# A minibinder against competence protein ComF

The binder covers a surface of Fusobacterium competence protein ComF that combines a helical face, bearing a tryptophan among charged side chains, with an extended loop and a neighbouring pair of phenylalanines. All structures and binding outcomes described here come from computation rather than measurement.

Target sequence: MGELLFCDPCFRTWKEKSLLRYYEGYYYVHLYQEPIRSWIHEYKFRGRRDFGNVFAKWMKKAFWECCRQHEIEVVIPVPIHEERRLERGFNQTEEMLDYLGVSYFRMERRKNTEALYRYSGREDRQEKMEGAFTCPFSLEGKNVLLFDDIVTTGTTMSEMKKAIWKKGKPNKIVIFAFSLSERVKIEQKSRGK

Starting binder, 63 residues: DEEEEFKKFFERQYRADLELFKDDPSVSIYYGGESYDISGMSPEEIRELFLKQYENFLKFYFS

Predicted structure:
């Protein structure tokens, strides 16, 4: 594995840094900053699929710790449009769960019109995201983990939670991401104050 | 023992998924790049899927 991407010392260094972290409702492994940002870009946008296996190996203990701590029963990756799945050839969040050996359920994502409003502020994006997700089953009473590769603004997670709540009231919804954007800022609150 | 805690986790997941299946038998489970239509599976087939998941998880976790 790391022979083509990382030397052994480099791989071990980042594995050791891959800890379960928390900031204001988000569990995560790394801040979305260099070099993590460039590596995710290679995976997500340049099709360097071997990064997905590396990321899974780095986060496996943090992911398990989060699942055990919260007694997680159901895992749901953030959906992408089927058109983008076909175009890209894979869904990176699902692929990482596949490497982790975890089964999951899919929520559905409606057609995305965000491209038409790329100049809009965050408020406008949230309005465009209303009703963007459908949960086709009830998660009443369940401990649910939502998984994403990068969380930037939380809008996606908020809309997914709304869709879940429409079908039933889960016992808890836990958010776990491989990477959390500095926009969400984690330094002050998630460290246990 | 860490392995016993993993077994408890996967048993919990299995039981929760059976409840979900009773409520909505059209739901699919996704695992290892495959889709499994629950409505077409016996309880034993579903359990076998979770045993396979558990075994593969252990191999990956301890590798």
């Amino acid at each position: 594995m790391g022979e083509l991407l990382f030397c052994d010392p480099c791989f071990r260094t980042w594995k050791e840094k891959s800890l379960l972290r928390y900031y204001e409702g988000y569990y995560y492994v790394h801040l979305y900053q260099e070099p993590i940002r460039s590596w995710i870009h290679e995976y997500k946008f340049r099709g360097r699929r071997d990064f997905g296996n590396v990321f899974a190996k780095w986060m496996k203990k943090a992911f398990w710790e989060c699942c055990r701590q919260h007694e997680i029963e159901v895992v749901i990756p953030v959906p992408i449009h089927e058109e983008r799945r076909l175009e890209r050839g894979f869904n990176q969040t699902e692929e990482m769960l596949d490497y982790l050996g975890v089964s999951y359920f899919r929520m559905e994502r409606r057609k995305n019109t965000e491209a038409l409003y790329r100049y809009s502020g965050r408020e406008d994006r949230q309005e465009k995201m209303e009703g963007a997700f459908t949960c086709p089953f009830s998660l009443e009473g369940k401990n649910v983990l939502l998984f994403d590769d990068i969380v930037t603004t939380g809008t996606t997670m908020s809309e997914m939670k709304k869709a879940i709540w429409k079908k039933g009231k889960p016992n808890k919804i836990v958010i776990f991401a491989f990477s959390l954007s500095e926009r969400v800022k984690i330094e002050q609150k998630s460290r246990g104050k | 023992d860490e392995e016993e805690e993993f077994k408890k986790f996967f048993e919990r997941q299995y039981r929760a998924d059976l409840e979900l299946f009773k409520d909505d038998p059209s739901v699919s489970i996704y695992y290892g790049g495959e889709s499994y239509d629950i409505s077409g599976m016996s309880p034993e087939e579903i359990r076998e899927l979770f045993l396979k998941q558990y075994e593969n998880f252990l191999k990956f976790y301890f590798s």

Each candidate is built on, and compared with, the reference, meaning the best design so far. Mutations always refer to the binder.

## The end of helix 2 and the region around the strand

Y61V sends computed binding down sharply. In helix 2, binder Y61 lies against target K61 and W64, and its backbone hydrogen-bonds to target K60. Valine only touches K60, and the hydrogen bonds to that lysine from binder positions 61 and 63 disappear. It is probably too short to cover the tryptophan.

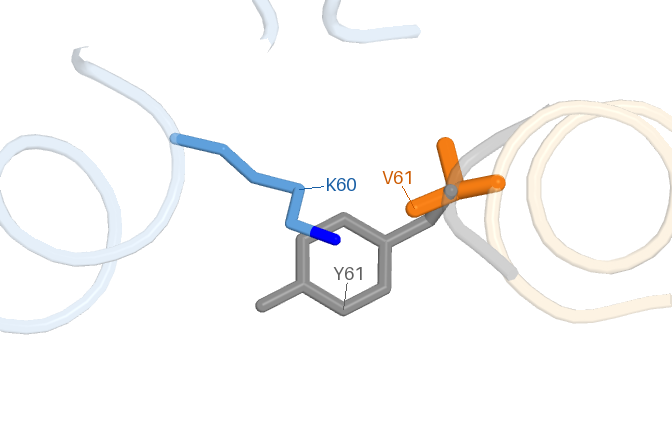
Y61V beside target K60, with the old binder laid onto the new pose, the old side chain gray, the new one orange and the target residue blue. In every panel, a dashed line is a polar contact in that particular model; the text goes by what most predictions agree on, which may be fewer bonds.

V27F ranks far lower. The binder's loop valine touches target F105 and F137, whereas phenylalanine meets only F137. Binder L20 also trades target F137 for L139, suggesting that the ring crowds this hydrophobic patch.

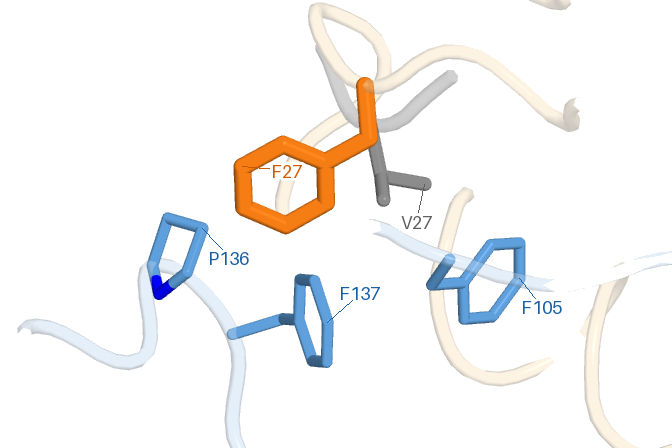
V27F with target F105, P136 and F137.

Y30V/F57I is predicted to be very damaging. In the binder's strand, V30 keeps the backbone hydrogen bond to target Y104 but loses the tyrosine's contact with R106. In helix 2, position 57 leaves target W64 for G101. Either lost ring could be responsible.

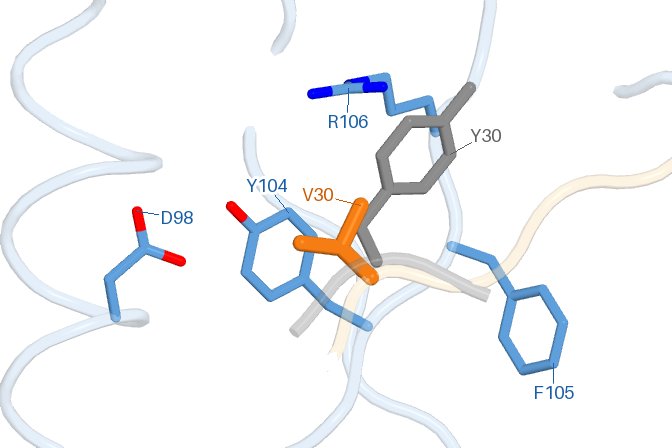
Y30V with target D98, Y104, F105 and R106.

## Helix 1 and the neighbouring contacts

With F6V/G33Y, computed binding falls steeply. Valine in helix 1 still touches target W64, though it offers less surface than phenylalanine. In the binder's loop, tyrosine rests against target E95 and D98, replacing glycine's backbone hydrogen bond to D98. The loop may need glycine's flexibility, but the two effects cannot be separated.

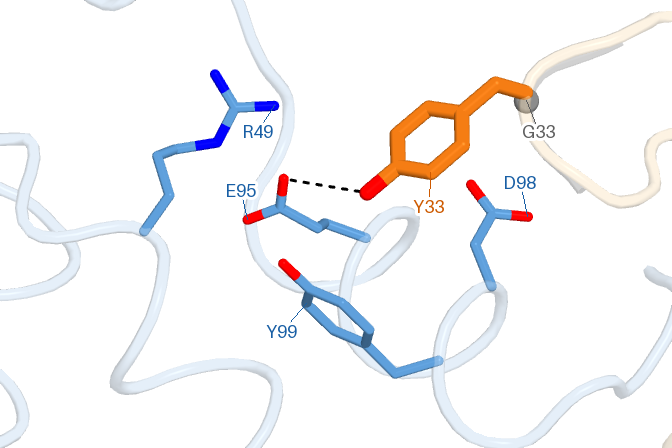
G33Y with target R49, E95, D98 and Y99.

F9M/Q53M ranks higher and becomes the reference. At binder position 9, methionine keeps target W64 and C67 and exchanges I72 for R68. In helix 2, M53 still rests on target S103 but gives up glutamine's hydrogen bonds. Binder F10 now reaches target W64, and binder Q13 moves its hydrogen bond from target S103 to the I72 backbone. Flexible, nonpolar methionines may let the helices settle better, though neither mutation can be credited alone.

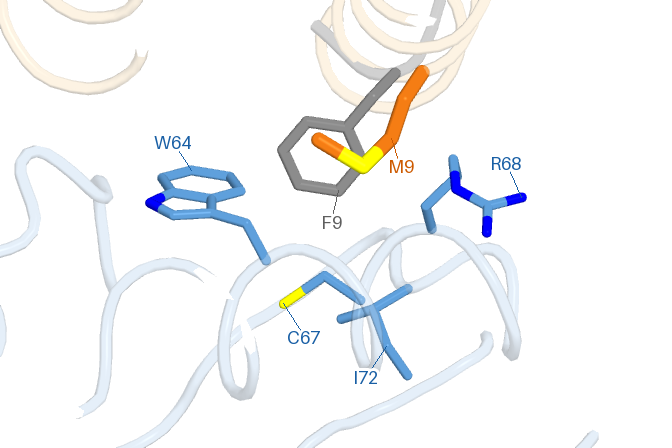
F9M with target W64, C67, R68 and I72.

R12Q/Y30L lowers computed binding. Binder R12 forms a salt bridge with target E71, while neutral glutamine only grazes E71 and E73. Leucine at position 30 keeps the tyrosine's partners and adds target F105. The lost charge is thus a plausible cause, although the lost ring may also matter.

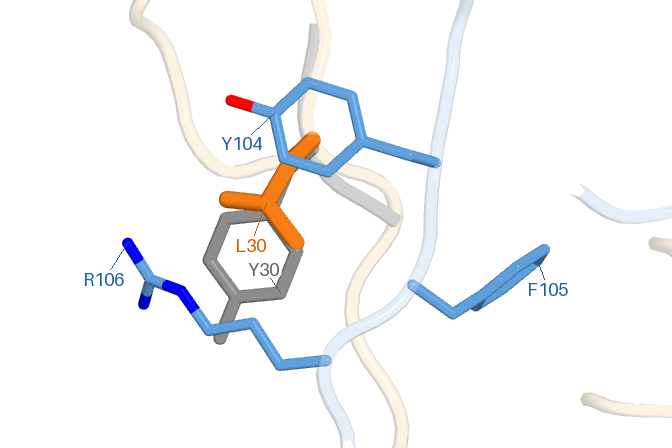
Y30L with target Y104, F105 and R106.

The candidate M9Q/Y30E ranks lower. Glutamine retains target W64 and C67 and hydrogen-bonds to the I72 backbone, but leaves R68, which also loses its salt bridge to binder E5. Glutamate keeps the strand's contacts and adds a salt bridge to target R106. The new polar bonds may not repay those losses and the cost of shedding water.

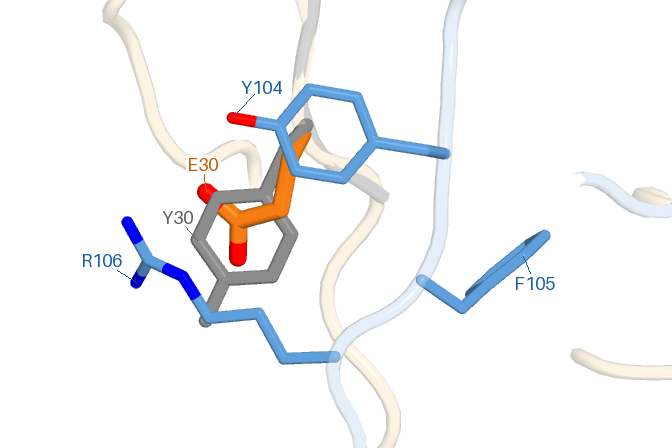
Y30E with target Y104, F105 and R106.

## The aromatic patches and helix 2

L20K/F21D is predicted to be damaging. In helix 1, binder L20 touches target F105 and F137, and binder F21 touches F105. Lysine keeps only F105, and aspartate makes no lasting contact. Charged side chains seem a poor cover for these nonpolar rings.

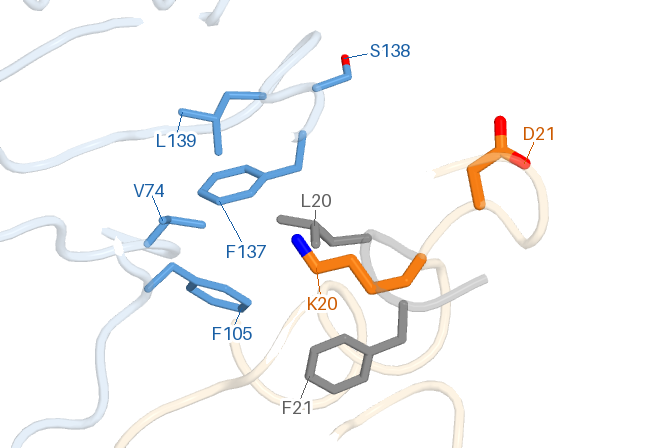
L20K/F21D with target V74, F105, F137 and L139.

Computed binding drops a long way with F6E/F60A. Binder F6 lies against target W64 and R68, and glutamate holds neither. Binder F60 sits on target K60 and L100, while alanine hardly reaches the surface and the backbone hydrogen bond to K60 is gone. Both helices lose aromatic packing, which probably explains the drop, though their shares are unknown.

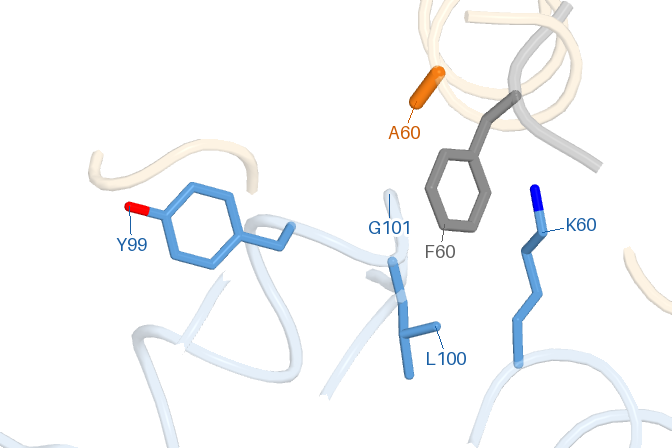
F60A with target K60, Y99, L100 and G101.

M53V ranks lower than the reference. Methionine reaches target S103, whereas the shorter, branched valine merely brushes G101. Reach appears to matter here, beyond simply being nonpolar.

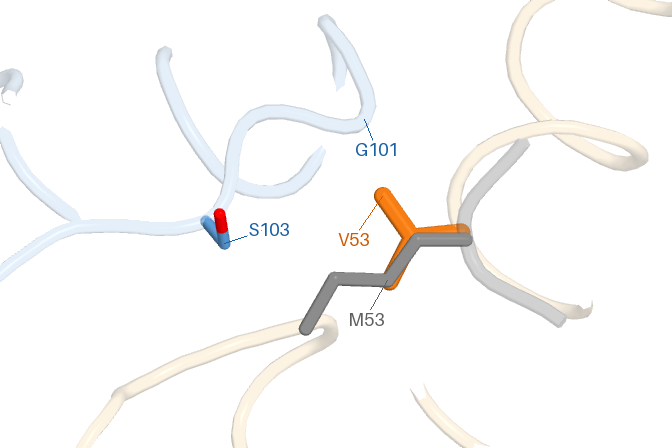
M53V with target G101 and S103.

## The strand and its flanking loops

V27A is predicted to be tolerated, with about the same rank, so the reference keeps valine. Alanine gives up steady contact with target F105 and F137, and far away binder S63 gains a hydrogen bond to target K60. Taken with V27F, this suggests that avoiding bulk at position 27 matters more than its contacts do.

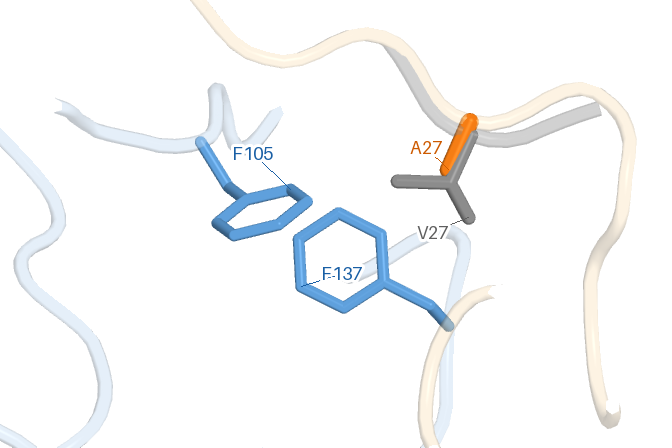
V27A with target F105 and F137.

G32R raises computed binding and is carried into the reference. Glycine only skims target D98, and arginine likewise skims D98 and G101. Elsewhere, binder D24 gains contact with target F137, and binder Q13 returns its hydrogen bond from target I72 to S103. A positive charge near acidic D98 may help, but no salt bridge appears, and the contacts do not clearly explain the gain.

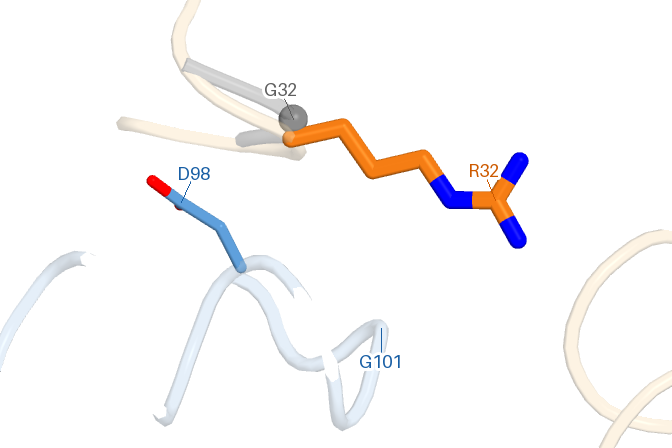
G32R with target D98 and G101.

I29F leaves computed binding essentially unchanged and is not kept. Both side chains lie on target S103 and F105, so this strand position seems to accept either hydrophobic shape. Binder Y30 gains a hydrogen bond to target R106, while binder R12 and D24 lose their packing against target E71 and F137, respectively.

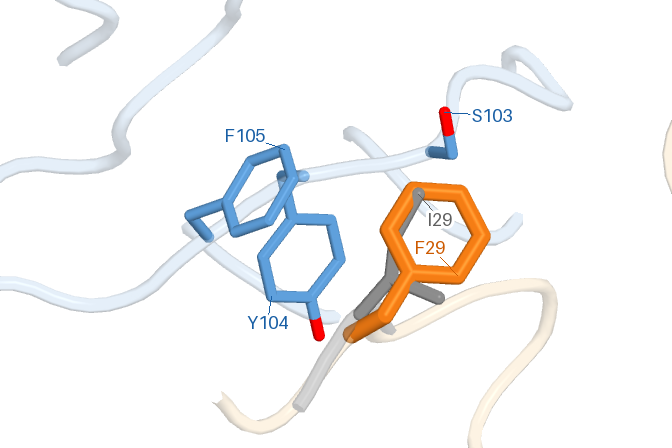
I29F with target S103, Y104 and F105.

## The flanks of the interface

L20K/Y31M ranks much lower. Lysine abandons target F105 and F137 for S138, E140 and K142, hydrogen-bonding to the E140 backbone, and binder E19 loses its salt bridge to target K142. In the strand, methionine makes only glancing contacts where tyrosine rested on target G101 and S103. Both candidates containing L20K fare worse, but neither tests it alone.

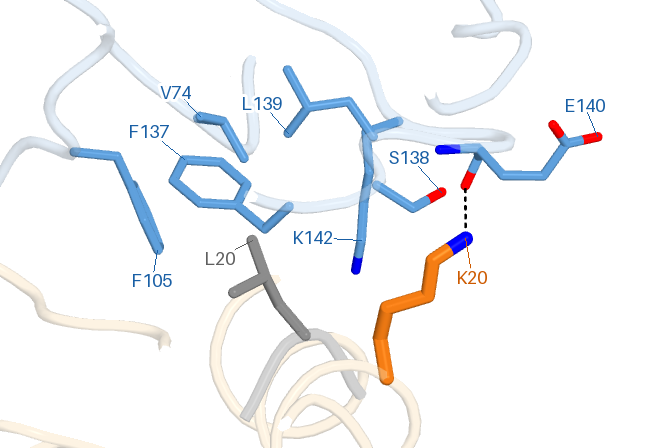
L20K with target F105, F137, S138, E140 and K142.

F60Y ranks about level with the reference, which stays as it is. Tyrosine preserves the packing against target K60 and L100 and the backbone hydrogen bond to K60. The ring seems to be what counts, with the hydroxyl adding no evident contact.

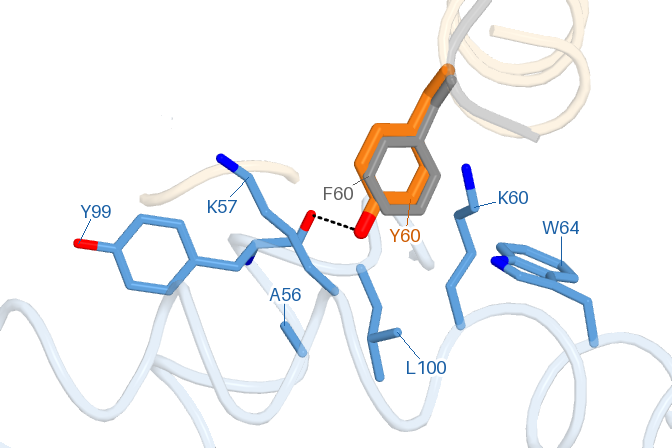
F60Y with target K60, W64, Y99 and L100.

## The whole interface

The best design carries F9M/G32R/Q53M. It ranks far higher than the start, and its interface is predicted with confidence.

Final sequence: DEEEEFKKMFERQYRADLELFKDDPSVSIYYRGESYDISGMSPEEIRELFLKMYENFLKFYFS

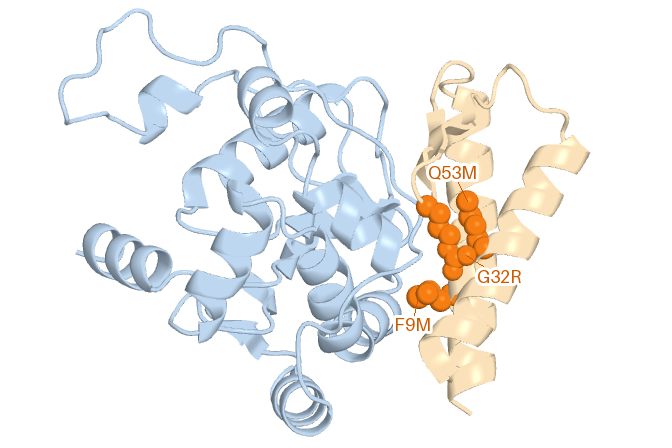
The final complex, with the target pale blue, the binder pale orange and the side chains of F9M/G32R/Q53M as orange spheres.

On the target's helical face, the predictions favor nonpolar cover for W64, supplied by binder F6, M9, F10, F57 and Y61, with phenylalanine or tyrosine at binder position 60. Of these, only Y61 is shown to matter by a mutation made alone. Along the target's extended loop, they favor methionine over valine at binder position 53, isoleucine or phenylalanine at 29, and arginine over glycine at 32.

Paired mutations give less certain support for keeping binder Y30, Y31 and G33, hydrophobic L20 and F21 at the target's phenylalanine pair, and positive R12 beside target E71 and E73. The predictions disfavor a bulky ring at binder position 27, valine at 53 or 61, and probably charges at 6, 20 and 21, which face the target's aromatic side chains.